The target is a GAF domain-containing protein from Klebsiella pneumoniae.

Target sequence: MKLAGLHPDEQRRLQSLRSSGLLNSGKEERFDRLTRLARSLYNLPVASISLVGEDLLHIKSCAGLDVDTVPRDISFCAHTILQTDPLIVNDMQQDERFHDNPLVIEAPFIRFYAGYPVQLPDGATVGSFCLMDHQPRSFSAHEMQILSDLAAIVEDEFKVLDAATSDELTGLFNRRGFLTGRVCPADGPAPP

Starting binder sequence: PNFLRARFRAVIKYYLYLDAGEFSADNGDDGRRTQEEIDEEFVRRVRPLMAEIAEEEERAARQ

Computed backbone of the complex, before any changes:
Amino acid sequence: MKLAGLHPDEQRRLQSLRSSGLLNSGKEERFDRLTRLARSLYNLPVASISLVGEDLLHIKSCAGLDVDTVPRDISFCAHTILQTDPLIVNDMQQDERFHDNPLVIEAPFIRFYAGYPVQLPDGATVGSFCLMDHQPRSFSAHEMQILSDLAAIVEDEFKVLDAATSDELTGLFNRRGFLTGRVCPADGPAPP
Amino acid sequence: PNFLRARFRAVIKYYLYLDAGEFSADNGDDGRRTQEEIDEEFVRRVRPLMAEIAEEEERAARQ
């Protein structure tokens, strides 16, 4: 298997991740709801939001596998953070980088991976929104566009978590009873 | 096309913050939506928007 190596700006990247609070906030329903949605929308067995630490891939949320961490050296997301474009592998068994990876040749026997890099507000690429299947799969331009929108939502939620971590006094916008049951704002007529 | 994608993201963000069970704490209906019911409604609202975006993209590509 091919090792991804380190990000070109690895120390700054890790500093940003450690300062974000994302590694210490535990499981959060907003991320779990998003991964469950993605799993259903793509009709795939696994969707995950993962954070690439120094030695471990930290699973912020995963629908379809019960896992908290993965060694960074065997993770696919360690490769995803090294590029600005998403990483798409239609069949892991056909890829020179991954065909002998433990996650491919042993449980969970991953065959398909699509990972979109996600950044913190300061531009540090800290992880990915990824989709996985046990079967080979193609991934269309439309499916990629939807994945980019989901990744953008994750990035927006990282901003909210960061703000809530730094100032509890403004908790009126968070989940502490701030929910209003509002109707979706996009119910008006579609633009042209 | 930007409006369809903006609508897609707005619907998703709305559902990220719904609390299972909290709304029904009240009243009378014990009609708390379970986490599963919220997830089902979430998919039901989002999947048609994906389809609309795909149709619009295909229409634009034929121009």

All structures and outcomes described here are computed predictions, not experimental measurements.

## Trial 1: R7L+R45Y

In the starting binder, R7 on helix 1 grazes target G188, and R45 on helix 2 forms a salt bridge with target D187. Swapping both is predicted to be harmful, so the start remains the running best. Neither new residue holds a steady contact, and the binder shifts. The lost charge pair may contribute, though the two swaps cannot be judged separately.

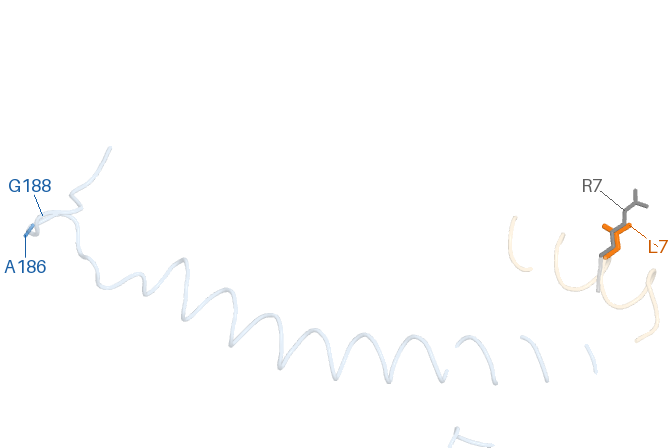
R7L beside target A186 and G188, with the old side chain gray, the new one orange and target residues blue. Only one of the repeated predictions is pictured each time, with dashes for its possible hydrogen bonds; the text follows the consensus of the predictions, so the two can differ.

## Trial 2: R5L+R7S+R47I

Binder R5, on helix 1, lies against target Q145 and pairs with target D149. R7 grazes target G188, and R47, on helix 2, hydrogen-bonds to the backbone of target S40. The variant is predicted to bind far more weakly and is dropped. It cannot be placed reliably on the target, perhaps because leucine and isoleucine cannot supply the arginines' polar bonds.

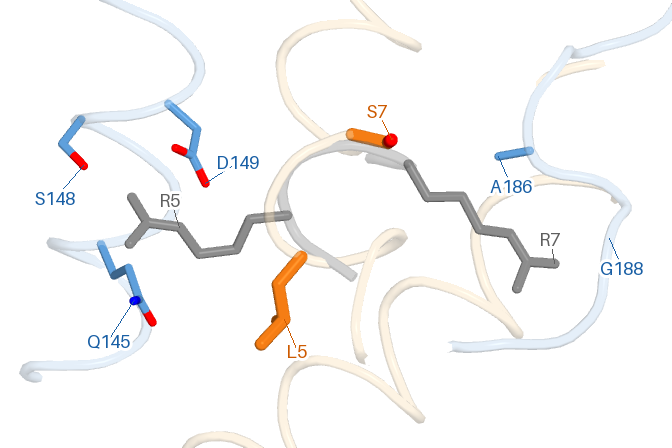
R5L+R7S laid onto the earlier pose, with target Q145, D149 and G188.

## Trial 3: F3L+Q35E

F3, early in helix 1, touches target P191, while Q35 on helix 2 hydrogen-bonds to target E29 and R33. This pair is predicted to be helpful and becomes the running best. L3 has no lasting contact, but E35 forms salt bridges with target R33 and R36. Their attraction plausibly outweighs repulsion from nearby target E29, although F3L may share the credit.

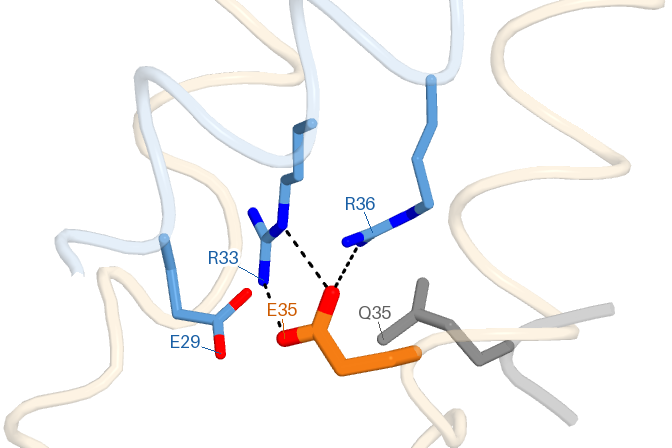
Q35E among target E29, R33 and R36.

## Trial 4: R5Y+Y14L+A54T

In the running best, R5 meets target Q145 and D149, Y14 on helix 1 touches target C184, and A54 on helix 2 touches target H142. These swaps are predicted to be very harmful and are not kept. No dependable pose emerges. Tyrosine cannot replace the positive charge facing target D149, which is one possible cause.

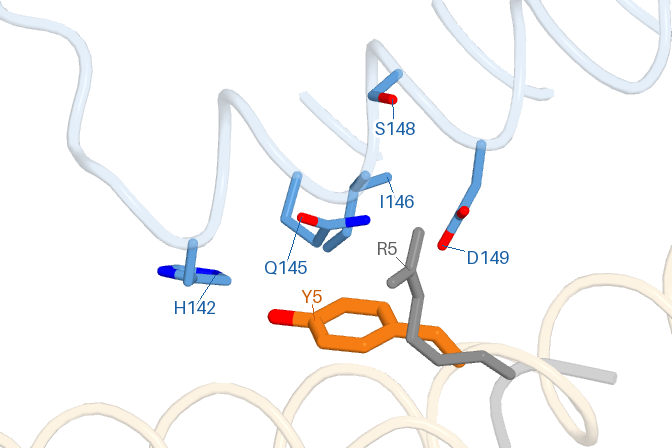
R5Y near target Q145, I146 and D149.

## Trial 5: R5N+D39E+R47V

R5 pairs with target D149, D39 on helix 2 pairs with target R36, and R47 bonds to the backbone of target S40. Predicted binding is much weaker, leaving the running best unchanged. The new contacts are uncertain. D39E preserves its charge, so the lost arginines are the more obvious suspects, but a longer acid could also fit poorly.

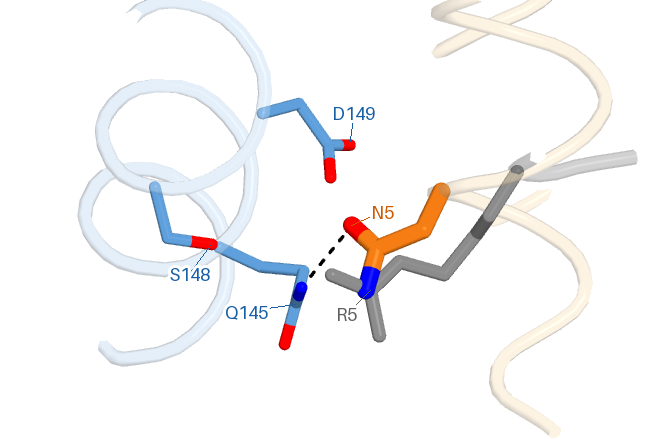
R5N beside target Q145, S148 and D149.

## Trial 6: Y14I+L18W+F23N

Y14 touches target C184. In the binder's loop, L18 makes a backbone hydrogen bond to target R33, while F23 has no steady partner. The combination is predicted to be harmless but no better, and is not carried forward. I14 loses its contact, N23 makes none, and W18 keeps the bond, which needs no particular side chain. As the binder shifts, gains such as Y15 against target R33 and L37 may offset losses along helix 2.

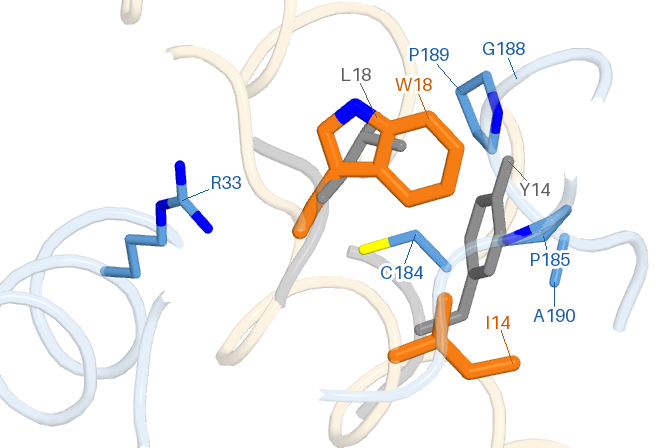
L18W+Y14I, with the old binder laid onto the new pose, near target R33, C184 and P185.

## Trial 7: Y15W+A20E+M50L

Y15, on helix 1, bonds through its backbone to target R33, and loop residue A20 has no steady contact. M50, on helix 2, nestles among target L41, H142 and I146. The set is predicted to be very harmful and is discarded. W15 keeps its bond and leans on target R33, but L50 retains only target I146, and E20 approaches target E29. The shifted pose also breaks binder E35's bridge to target R33. Poorer packing and charge repulsion are both plausible causes.

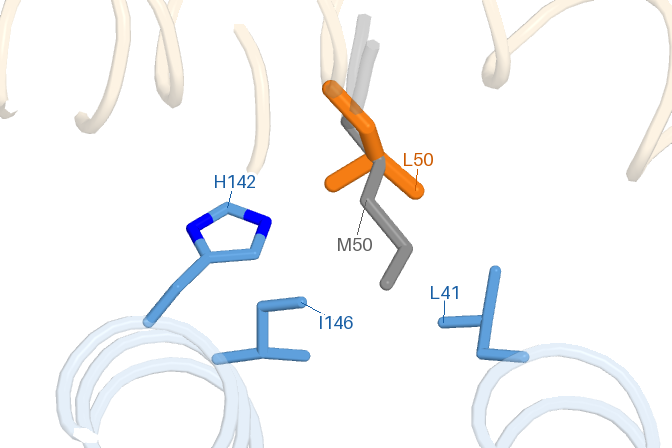
M50L with target L41, H142 and I146.

## Trial 8: A20V+E22I+V46F

Loop residues A20 and E22 have no regular partners, whereas V46 on helix 2 rests against target L37 and L41. The variant is predicted to bind much more weakly, so the running best stands. In the shifted pose, V20 brushes target R33, and neither I22 nor F46 holds a contact. The ring may be too bulky for the space beside the target leucines.

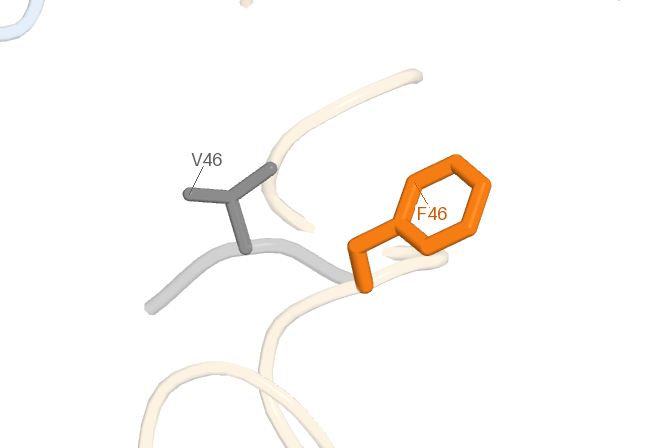
V46F, with the old binder laid onto the new pose and no target residue close enough to draw.

## Trial 9: V11L+I12T+R47P

On helix 1, V11 touches target P185 and A186, and I12 sits against target L37 and I153. R47 bonds to target S40. The prediction is strongly harmful, and the swaps are dropped. L11 and P47 lose their contacts, while T12 keeps only target I153. Threonine is probably too small and polar for this hydrophobic patch, and proline may distort helix 2.

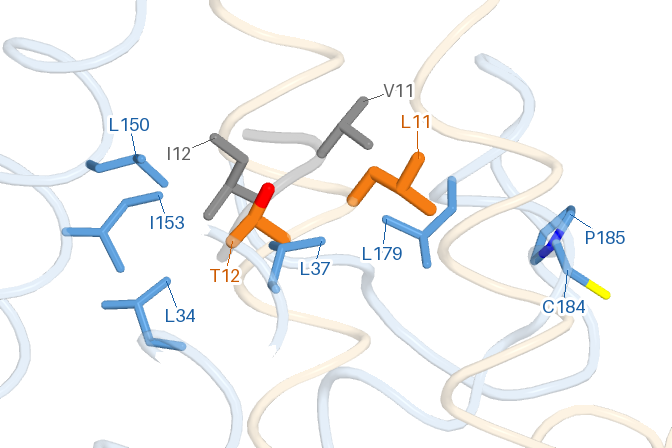
I12T+V11L near target L37, I153 and P185.

## Trial 10: R5L+E35K+A54S

R5 pairs with target D149, E35 bridges target R33 and R36, and A54 touches target H142. This variant is predicted to bind far more weakly and is set aside. Its placement is unresolved. Lysine would plausibly repel the target arginines, but R5's salt bridge is removed too, so charge reversal cannot take all the blame.

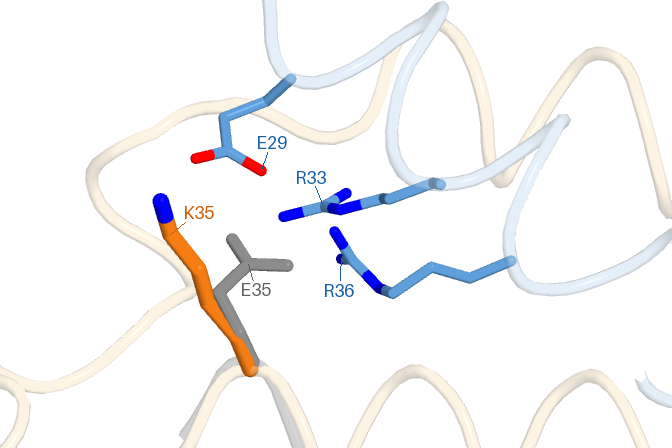
E35K laid onto the earlier pose, with target E29, R33 and R36.

## Trial 11: R5T+Y14F+M50K

R5 meets target Q145 and D149, Y14 touches target C184, and M50 contacts target L41, H142 and I146. The swaps are predicted to be very harmful, and none is kept. There is no reliable pose to inspect, though lysine would bring a charge into a largely hydrophobic site. Every variant lacking R5 has fared similarly, suggesting that it matters, although it never changes alone.

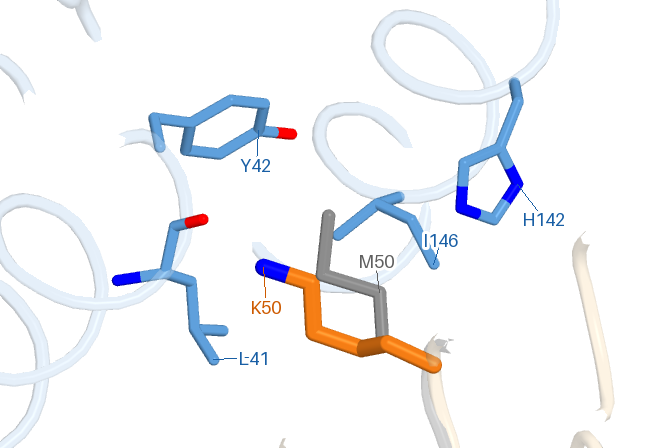
M50K laid onto the earlier pose, with target L41, Y42, H142 and I146.

## Trial 12: R9A+L18M+V46A

R9, on helix 1, pairs with target D149 and touches target I153. L18 bonds to target R33, and V46 meets target L37 and L41. Much weaker binding is predicted, so the running best holds. A9 still reaches target I153 but loses the salt bridge, M18 keeps the backbone bond, and A46 only skims target L41. Alongside trial 8, this suggests that position 46 suits a medium-sized side chain, though the lost charge could matter as much.

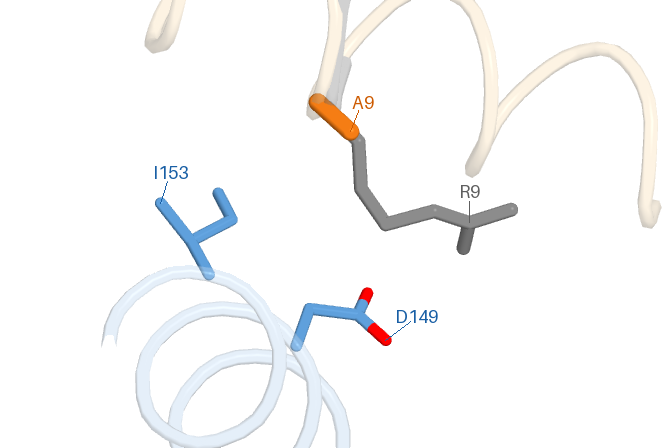
R9A beside target D149 and I153.

## Trial 13: G21K+E22M

Both G21 and E22 lie in the binder's loop without steady target contact. Replacing them is predicted to be very harmful, and the pair is rejected. The new residues also lack partners, yet the binder shifts and its I38 leaves target R33. The contacts do little to explain so large an effect. Glycine may allow a loop shape that lysine disfavors.

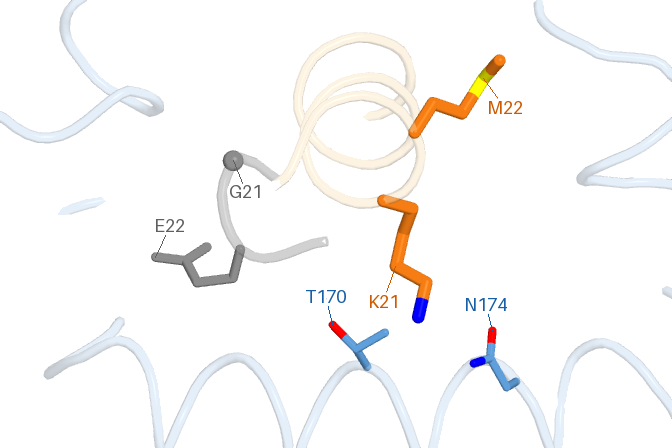
G21K+E22M, with the old binder laid onto the new pose, near target T170 and N174.

## Trial 14: F23Y+I53N

Loop residue F23 has no steady partner, while I53 on helix 2 rests against target H142. The variant is predicted to bind more weakly and is not kept. Y23 remains unengaged, and N53 only brushes target H142 and Q145. Losing a nonpolar surface against the histidine ring is a likely cost.

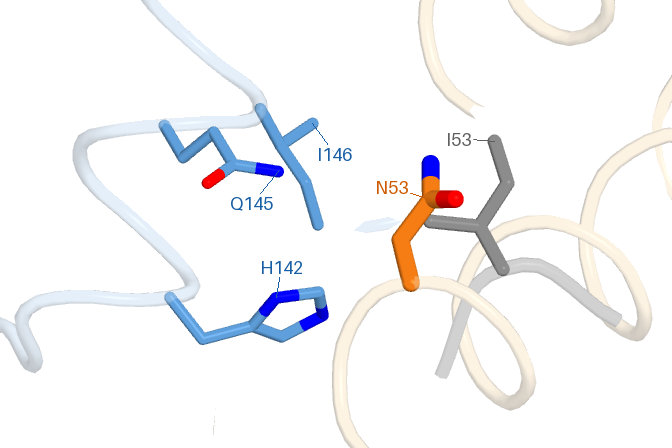
I53N near target H142, Q145 and I146.

## Trial 15: R9F+L16Q+L18K

R9 engages target D149 and I153, while L16, late in helix 1, fits against target R30, L34 and E157. L18 bonds to target R33. Together the swaps are predicted to be very harmful, leaving the running best in place. No trustworthy pose is found. Possible reasons include a lost salt bridge, poorer hydrophobic packing and a new positive charge near target R33.

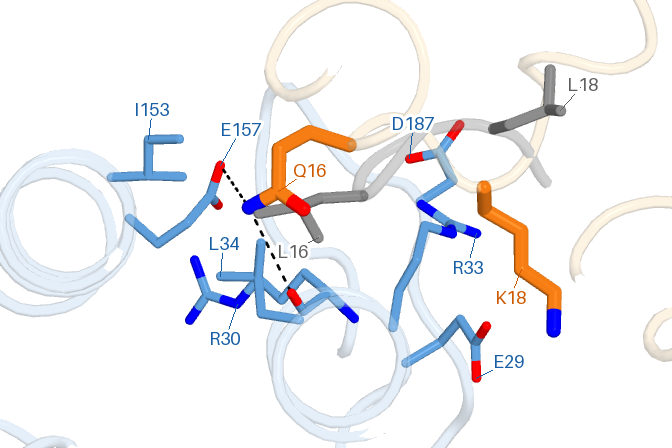
L16Q+L18K with target R30, R33, L34 and E157.

## Trial 16: R7Y+D39Y

In the running best, R7 touches target P185 and A186, and D39 forms a salt bridge with target R36. This variant is predicted to bind far more weakly and is dropped. Its contacts cannot be assigned with confidence. Tyrosine at 39 removes an acid facing a basic patch, a plausible penalty, though R7Y may also contribute.

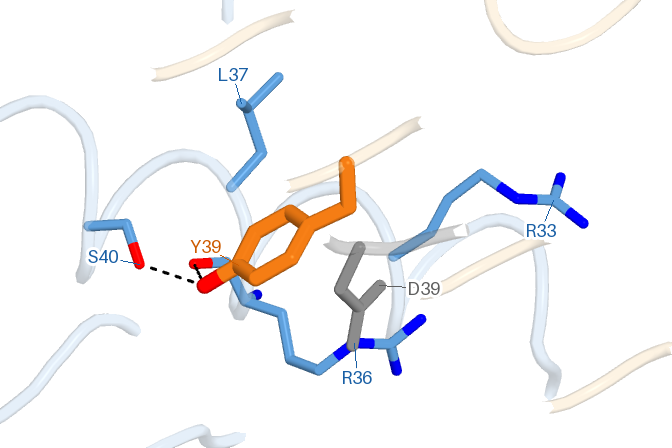
D39Y near target R33, R36, L37 and S40.

## Trial 17: A20S+R45G

Neither A20 in the loop nor R45 on helix 2 steadily contacts the target in the running best. The swaps are predicted to be very harmful and are discarded. S20 grazes target R33, G45 has no partner, and the binder shifts much as in the harmless trial 6. Contacts therefore explain little, but flexible glycine may destabilize helix 2.

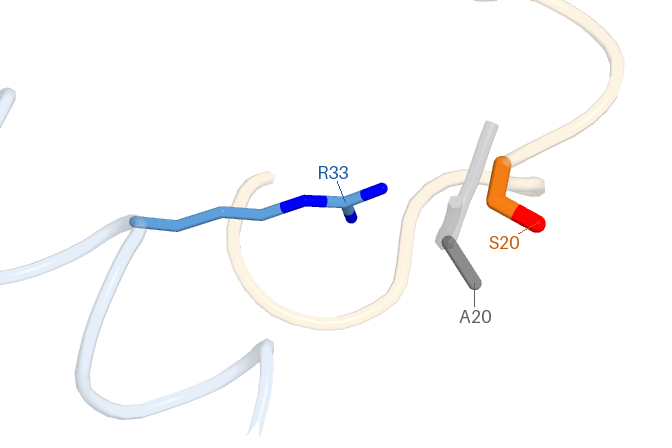
A20S beside target R33, with the old binder laid onto the new pose.

## Trial 18: L18Q+N27H+A54K

L18 bonds through its backbone to target R33, loop residue N27 has no steady partner, and A54 touches target H142. The variant is predicted to bind more tightly and becomes the running best. Q18 and K54 preserve the old contacts, and H27 adds none. The pose shifts, letting binder Y15 lie against target R33 and L37 and hydrogen-bond to that arginine's backbone, while binder I38, D39 and F42 lose some packing. The added bond may help, but similar shifts accompany harmful trials, and no single swap can be credited.

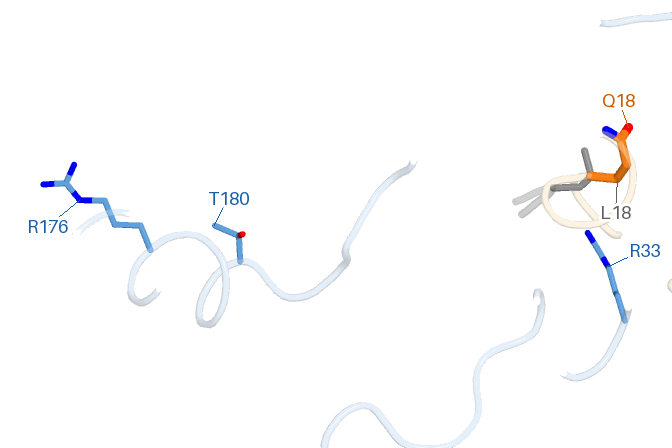
L18Q with target R33, R176 and T180.

## The overall best design

The design from trial 18 carries F3L+L18Q+N27H+Q35E+A54K. It has a confidently modelled interface and is predicted to bind far more tightly than the start.

Final binder sequence: PNLLRARFRAVIKYYLYQDAGEFSADHGDDGRRTEEEIDEEFVRRVRPLMAEIKEEEERAARQ

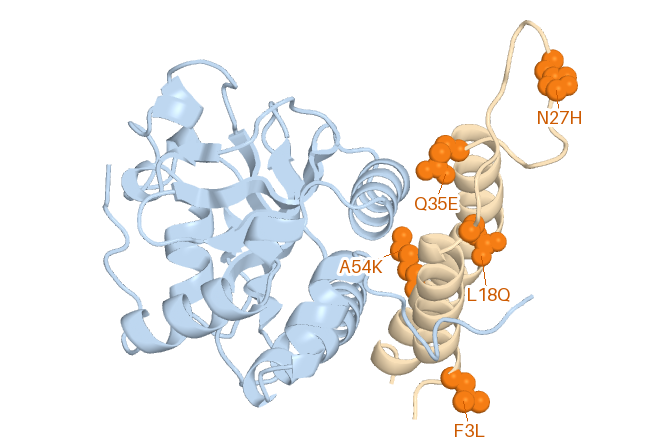
The final complex, with the target pale blue, the binder pale orange and side chains that differ from the start as orange spheres.

## What this target wants

The predictions favor a hydrophobic center flanked by matched charges, although every trial combines swaps, so each position's role is an inference. Binder R5 and R9 supply positive charge to target D149, as does the untested K13 to target D156. Acids at binder positions 35 and 39 complement target R33 and R36.

Between them, the favored side chains are aliphatic or flexible and nonpolar. Binder I12, L16, V46 and M50 cover target L34, L37, L41, I146 and I153, and binder I53 rests on target H142. Binder Y15 and R47 add hydrogen bonds to target R33 and S40, respectively. Position 18 bonds through its backbone and accepts side chains as different as tryptophan and glutamine.

The predictions disfavor variants that remove the salt bridges, put polar residues at the hydrophobic positions or markedly resize V46. They also argue against proline or glycine within helix 2, and against assuming that loop residues such as G21 and E22 are free to change because they lack target contacts.